# Reshaping a minibinder against a bacterial lysozyme inhibitor

The target surface under this binder has two parts: a helix-loop-helix stretch with exposed hydrophobic side chains, and neighboring strands and loops bearing both positive and negative charges. It belongs to the inhibitor of vertebrate lysozyme from Acetobacteraceae.

Target sequence: MNITRLIPALLACAAFQAASAATPPTTADLANMQGFRQAYQAMVTLPSWVMTAHATSVPVSDLSIEGKSYLLGHMCRQHDCAAEQLEVVFAKDHSAAWGLLSIKRNGPLKQDFLGEPDAEMQKILLKAYQDNNPAD

The binder has 80 residues and three helices, with helices 2 and 3 supplying most of the interface.

Starting binder: QLTLEELIEELKQLFQRIKRFLEQRKRGDGDEEELEREEDELQEEFIQYRQRMAESLGPEEYHRIQQYFRRLFRELVEIQ

Modelled complex:
């Protein structure tokens, strides 16, 4: 006679909620974080919200390129997000940051690469812009 | 087309205008709408300056002026 022992599943479900709470830092927070701030400041220009990373921003996401680790982020001008946007890639080793500044004020889209990204990094930044602006 | 020396001189003049603007904004001087318009105008002039720089210089000169340019803008970050 086999006795089926049922363990209540409710205990397992409660444990999973606690484990999933961590949120990556926002792009703006990372840009001001020790280690990353120096690389970010080495790449930035006007406008002032870019220089200070005072922005509406999203959490960074992981990016791997040829086995090396990076963080991909997005920021935009507060209250005018479609008009002025920044895609940024940070090297996790703090060695550099690269950006794509996109401006749609007073005319067609104008874009400026920050930090002298190579051709592969430029493609990554342009794809990130397209992903954030699917209607464009 | 502009020479490297002409572009450096234009950059210095533009840098001083940007620095004065940022100092004015930090002090809280002036009307907020006027400050936003002035920043928008400076940003437009800056984008056009970078375009003229890219059109006028070969790759080596472009890289050199970009290094100088980043040093100037690092100073401006500290005003903010």
């Amino acid at each position: 006679m086999n006795i089926t022992r049922l363990i209540p599943a409710l205990l397992a479900c409660a444990a999973f909620q606690a484990a999933s709470a961590a949120t990556p830092p926002t792009t703006a927070d990372l840009a001001n974080m020790q280690g990353f701030r120096q690389a970010y400041q080495a790449m930035v220009t006007l406008p002032s919200w870019v220089m200070t990373a005072h922005a509406t921003s999203v959490p960074v996401s992981d990016l791997s390129i040829e086995g090396k680790s990076y963080l991909l982020g997005h920021m935009c001008r507060q209250h005018d997000c479609a008009a002025e946007q920044l895609e940024v890639v940070f090297a996790k080793d703090h060695s550099a940051a690269w950006g794509l500044l996109s401006i749609k004020r007073n005319g067609p889209l104008k874009q400026d690469f920050l930090g002298e990204p190579d051709a592969e990094m430029q493609k990554i930044l342009l794809k990130a812009y397209q992903d954030n602006n699917p209607a464009d | 087309q502009l020479t490297l020396e002409e572009l450096i001189e234009e950059l210095k003049q533009l840098f001083q205008r940007i620095k004065r603007f940022l100092e004015q904004r930090k002090r809280g001087d002036g009307d907020e709408e006027e400050l936003e318009r002035e920043e928008d105008e400076l940003q437009e002039e800056f984008i056009q300056y970078r375009q003229r720089m890219a059109e006028s210089l070969g790759p080596e000169e472009y890289h050199r002026i970009q290094q100088y340019f980043r040093r100037l803008f690092r100073e401006l970050v500290e005003i903010q």

All structures and outcomes here are computed predictions, and none is a laboratory measurement. Each round makes substitutions in the current lead, the best binder so far, and is judged against it.

## Round 1: Q43I

Q43I improves predicted binding by a large margin. On binder helix 2, the glutamine rests against target P47, while isoleucine reaches target L46 and I103 as well. A branched hydrocarbon probably suits this nonpolar patch better than an amide, which is costly to bury without hydrogen bonds. Q43I is carried forward.

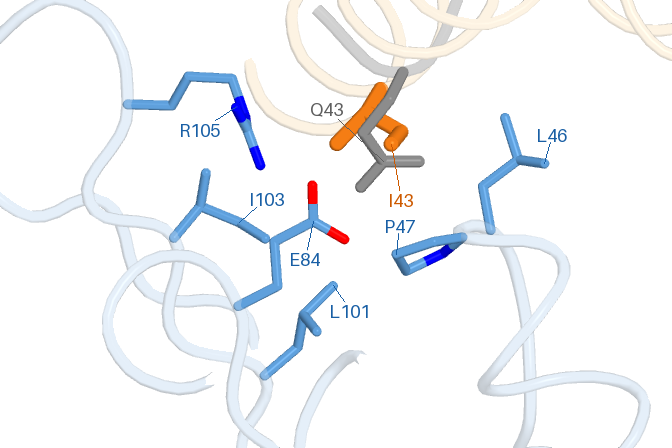
Q43I, with the old side chain in gray, the new one in orange, and target residues including L46, P47 and I103 in blue. Here and below, any dashes link polar atoms that lie close in one sampled model; only those that persist from model to model count as bonds in the text.

## Round 2: Q80L

With Q80L, predicted binding is essentially unchanged. The binder's last residue already touches target T52, and leucine adds target M51. Extra contact at a potentially mobile chain end may be worth little. The current lead stays as it is.

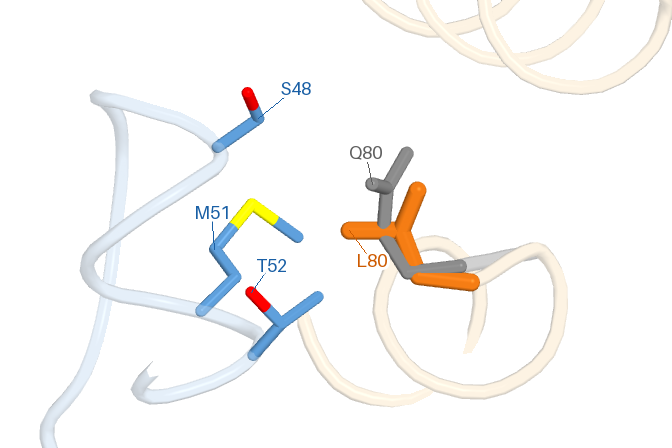
Q80L beside target S48, M51 and T52.

## Round 3: R50K and R74L

Together, R50K and R74L rank higher. On helix 2, lysine preserves arginine's salt bridge to target D112 and its hydrogen bond to the target F113 backbone. On helix 3, leucine meets target Q41, where arginine had no steady partner. Binder V77 also gains target M51, while binder I47 loses target I103. Neither substitution can be credited alone, and both are kept.

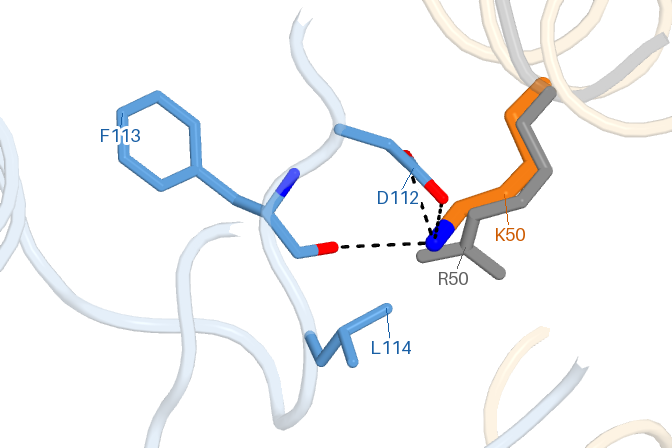
R50K with target D112, F113 and L114.

## Round 4: E36D and Q80L

The pairing of E36D and Q80L is computed to be favorable. The shorter acid on helix 2 retains the salt bridge to target R77, and leucine extends the terminal contact from target T52 to S48 and M51. Binder R25 loses its hydrogen bond to target S48. Round 2 hints that E36D matters, but the background has changed since then. Both join the current lead.

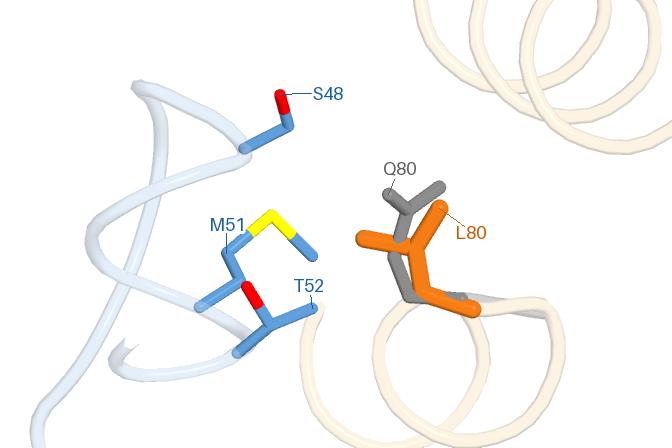
Q80L near target S48, M51 and T52.

## Round 5: D40W and L80K

Predicted affinity is far lower with D40W and L80K. Binder D40 pairs with target R77 and R105, despite the nearby negative charge of target E84. Tryptophan hydrogen-bonds to that glutamate but gives up the salt bridges. Lysine only grazes target M51 and T52, where leucine sat snugly. Either loss could contribute, and the pair is dropped.

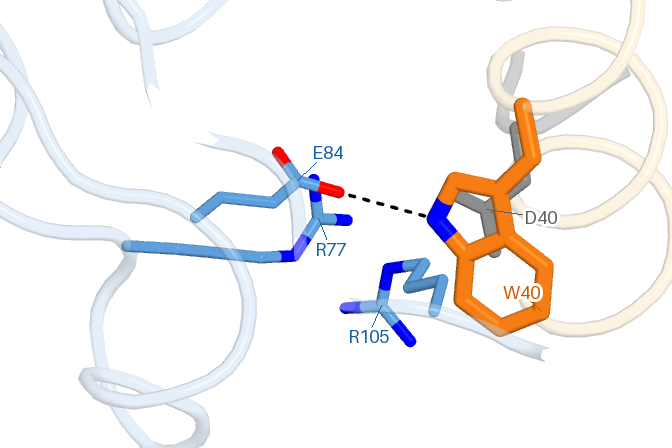
D40W among target R77, E84 and R105.

## Round 6: E39S and R70T

Combining E39S with R70T reduces predicted binding. Serine loses the glutamate's hydrogen bonds to the side chain and backbone of target S48. Threonine still touches target A42 but lacks arginine's bond to its backbone. Both replacements may be too short for these partners, and neither is kept.

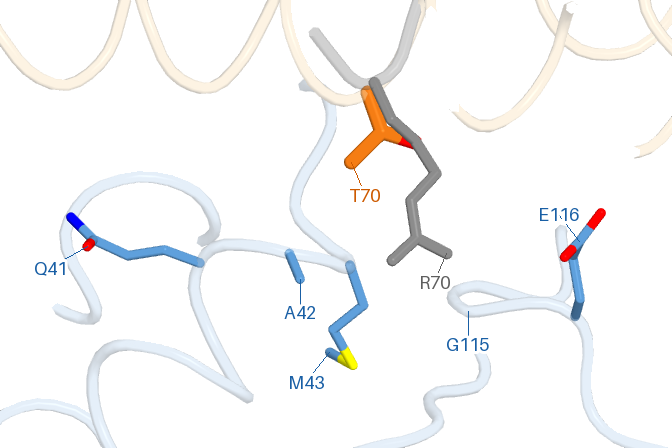
R70T with target residues including A42, G115 and E116.

## Round 7: D40S and K50E

The design carrying D40S and K50E ranks lower. Serine forfeits the salt bridges to target R77 and R105, while glutamate puts a negative charge beside target D112, formerly the lysine's partner. Poorer charge matching at either site is a plausible cause. The current lead stands.

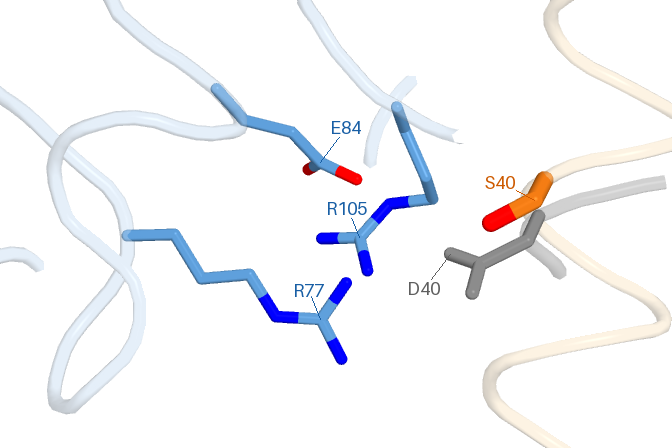
D40S alongside target R77, E84 and R105.

## Round 8: I43L and F73W

I43L with F73W is predicted to be harmless but no real help. Leucine holds on to target L46 and P47 and adds I103; tryptophan keeps target T45 and M51 and adds L46. These sites seem to accept other hydrophobic shapes without rewarding the extra contact. The pair is not adopted.

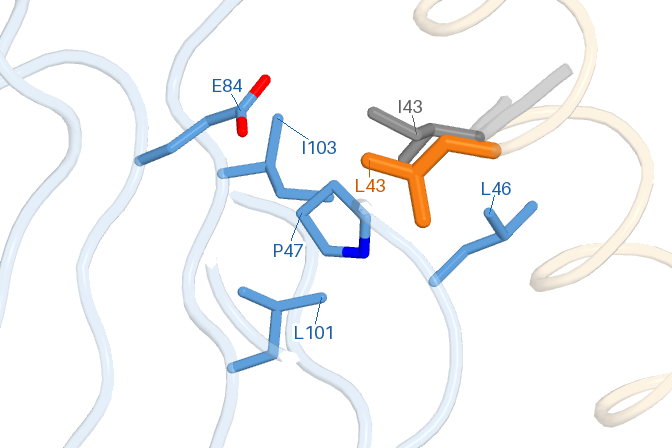
I43L with target residues including L46, P47 and I103.

## Round 9: D40H and K50Q

D40H plus K50Q is computed to be strongly unfavorable. Histidine hydrogen-bonds to target E84 and R105 in place of aspartate's salt bridges. Glutamine scarcely reaches target D112 and loses the bond to the target F113 backbone. Neutral polar groups appear to be poor stand-ins for this pair of charges, and both are discarded.

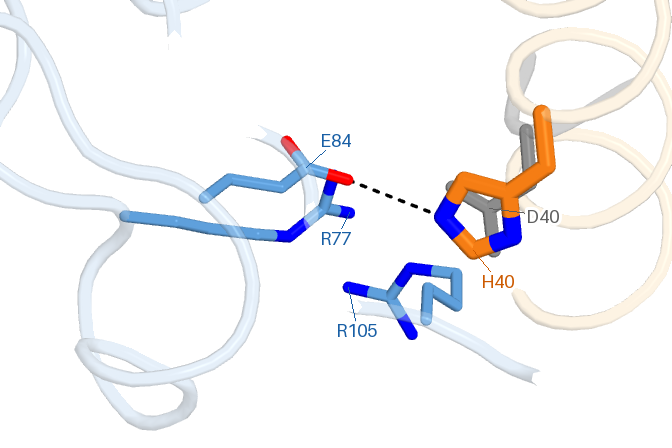
D40H near target R77, E84 and R105.

## Round 10: L42F and K50R

With L42F and K50R, predicted affinity is lower. Binder position 42 only brushes target L46 with either side chain, and arginine makes the same interactions with target D112 and F113 as lysine. The contacts do not explain the decline. Neither substitution is retained.

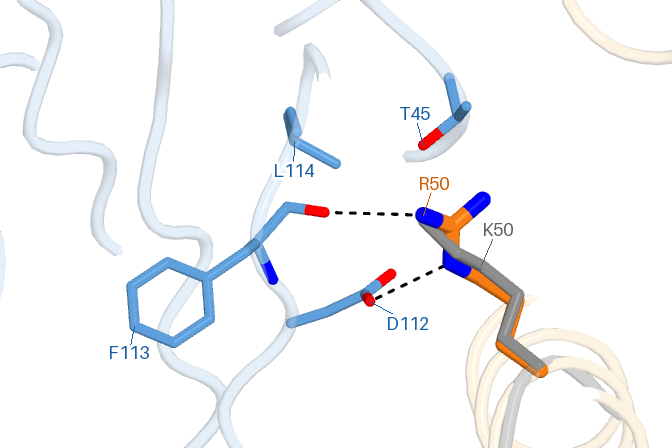
K50R beside target T45, D112, F113 and L114.

## Round 11: Q66V and F73Q

Q66V and F73Q leave predicted binding about the same. Valine touches target E116, as the original glutamine did. At binder position 73, glutamine gives up target M51 but stays against target T45 and hydrogen-bonds to the backbone of target Q41, A42 and V44. These bonds may offset the lost aromatic contact. The current lead is not replaced.

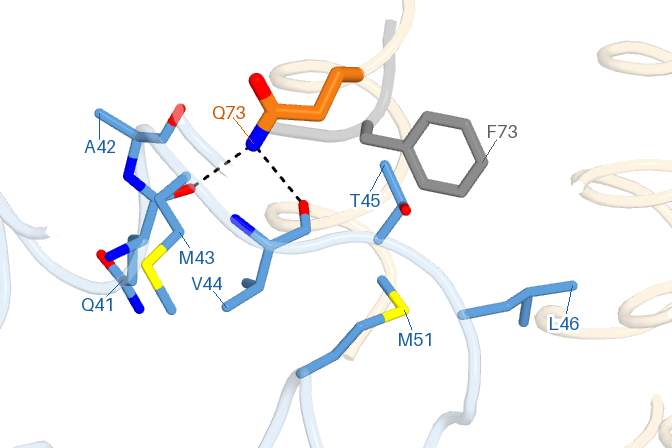
F73Q with target Q41 through L46 and M51.

## Round 12: I18V and R70I

The combination of I18V and R70I is predicted to be harmful. On helix 1, the smaller valine still meets target L46. Isoleucine at binder position 70 lies against target A42 but cannot supply arginine's hydrogen bond to its backbone. That loss echoes round 6, though neither round isolates it. Both substitutions are set aside.

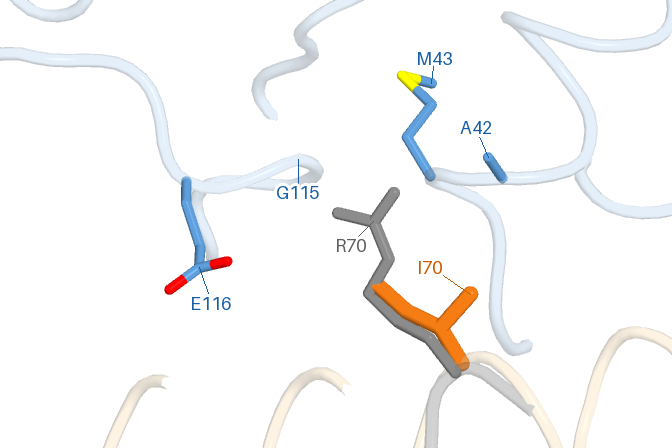
R70I near target A42, M43, G115 and E116.

## Round 13: L22Y

L22Y ranks about level with the current lead. From helix 1, leucine contacts target M51; tyrosine also reaches target L46 and S48, hydrogen-bonding to the latter's backbone. The cost of removing water from its hydroxyl may cancel the gain. Leucine stays.

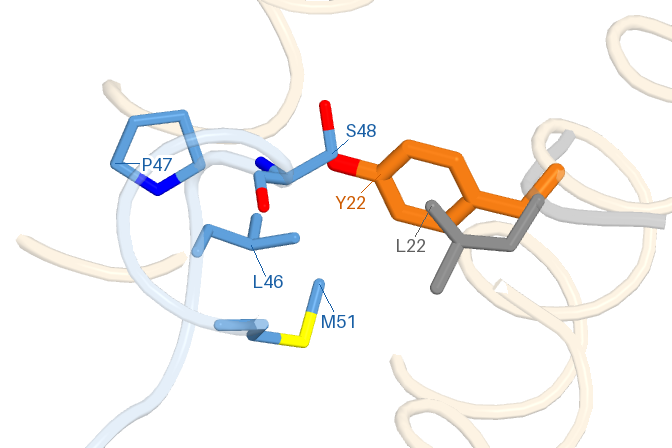
L22Y alongside target L46, P47, S48 and M51.

## Round 14: K50E

On its own, K50E reduces predicted binding. The salt bridge to target D112 and the hydrogen bond to the target F113 backbone disappear, leaving acid facing acid. Repulsion and lost bonding probably both contribute, and this reversal alone could account for round 7. Lysine is retained.

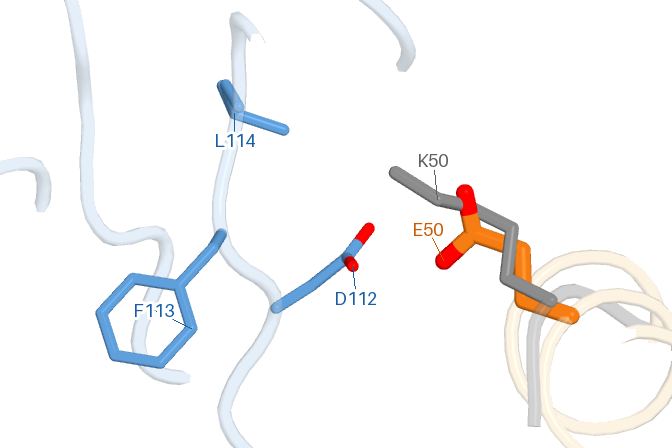
K50E with target D112, F113 and L114.

## Round 15: L42W and H63Y

Introducing L42W and H63Y is computed to be unfavorable. Despite its bulk, tryptophan only skims target L46, as leucine did. On helix 3, tyrosine loses histidine's hydrogen bond to target E116 and finds no lasting partner. That could explain the result, although round 10 also couples an aromatic at binder position 42 with a decline. Neither is kept.

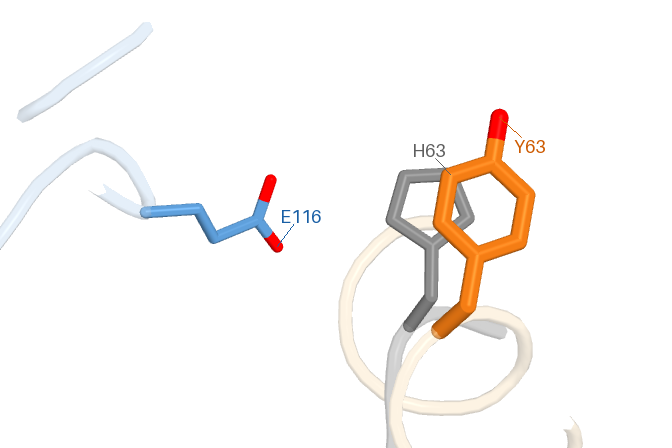
H63Y beside target E116.

## Round 16: D36F and L80Y

D36F together with L80Y ranks far lower. Phenylalanine lies against target R77 and R105 but cannot form aspartate's salt bridge, although binder E39 now pairs with target R77. Tyrosine keeps target S48 and T52 while losing M51. The missing charge, the bulkier chain end or both may be responsible, and the pair is dropped.

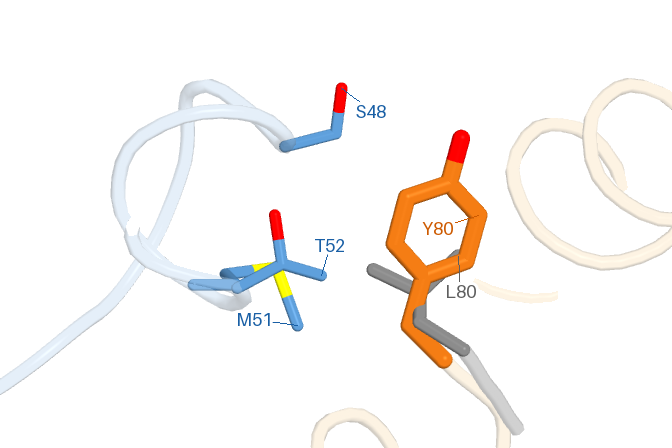
L80Y near target S48, M51 and T52.

## Round 17: L4E and L76V

Predicted affinity is higher with L4E and L76V. Before and after, binder position 4 has no steady target contact and binder position 76 hardly reaches target M51. Elsewhere, binder R70 gains contact with target G115 and a salt bridge to target E116, and binder F73 picks up target L46. The benefit may be indirect, perhaps through a shift in helix 3. Both substitutions are carried forward.

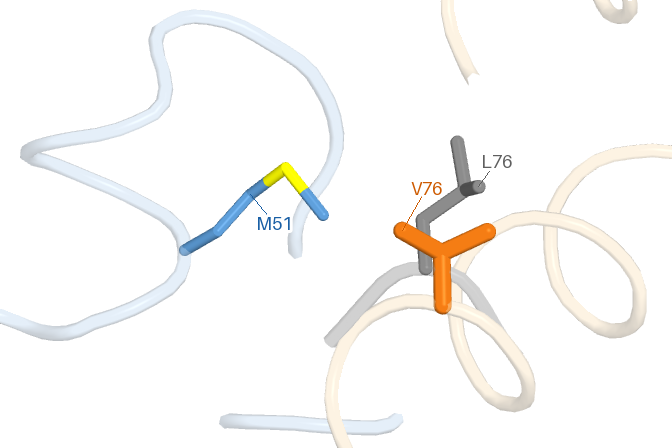
L76V with target M51.

## Round 18: D40H and F73N

D40H with F73N sharply reduces predicted binding. Histidine again trades salt bridges to target R77 and R105 for hydrogen bonds. Asparagine bonds to target T45 and the target V44 backbone but surrenders phenylalanine's nonpolar contacts with target T45, L46 and M51. A polar residue at this binder position is tolerated in round 11, which casts suspicion on D40H without isolating it. Neither is adopted.

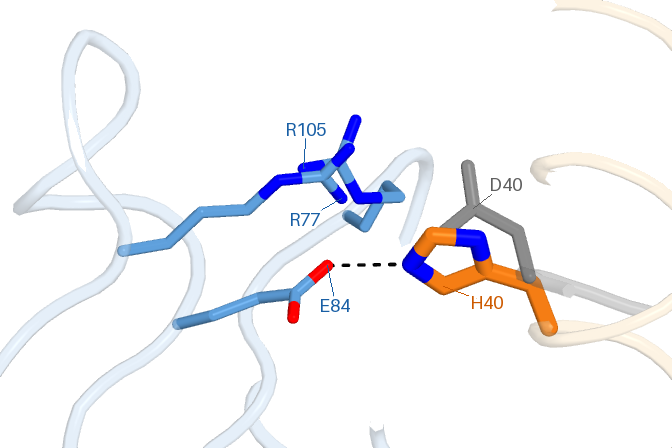
D40H among target R77, E84 and R105.

## The resulting design

The best design overall comes from round 17: QLTEEELIEELKQLFQRIKRFLEQRKRGDGDEEELDREEDELIEEFIQYKQRMAESLGPEEYHRIQQYFRRLFLEVVEIL

It carries L4E, E36D, Q43I, R50K, R74L, L76V and Q80L. Its interface is modelled with confidence, and its predicted binding is far better than that of the starting binder.

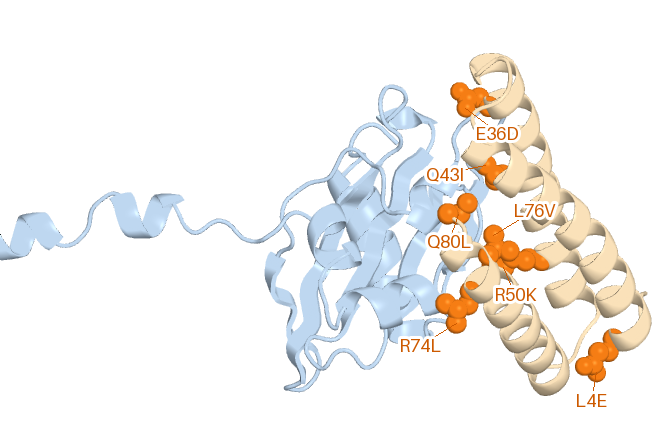
The whole final complex, with the target in pale blue, the binder in pale orange and side chains that differ from the start as orange spheres.

## What this target wants from a binder

The predictions most clearly favor an aliphatic side chain, isoleucine or probably leucine, at binder position 43 against target L46 and P47. Binder I18, L22, F46, F69, F73, L74, V77 and L80 extend the nonpolar cover along target Q41 to T52. Enlarging binder residue 22 or 73 brings no evident gain, and the latter can also be a glutamine that bonds to the target backbone.

Around that patch, the predictions favor complementary charges: aspartates at binder positions 36 and 40 facing target R77 and R105, and lysine at binder position 50 facing target D112. They also favor keeping the hydrogen bonds from binder E39, H63 and R70 to target S48, E116 and A42, respectively. Of these polar sites, only position 50 is tested alone.

The clearest thing to avoid is an acid opposite target D112. Paired substitutions also argue against aromatics at binder position 42 and lysine or tyrosine at binder position 80. Finally, every one of the largest predicted losses includes swapping binder D36 or D40 for a ring-bearing side chain.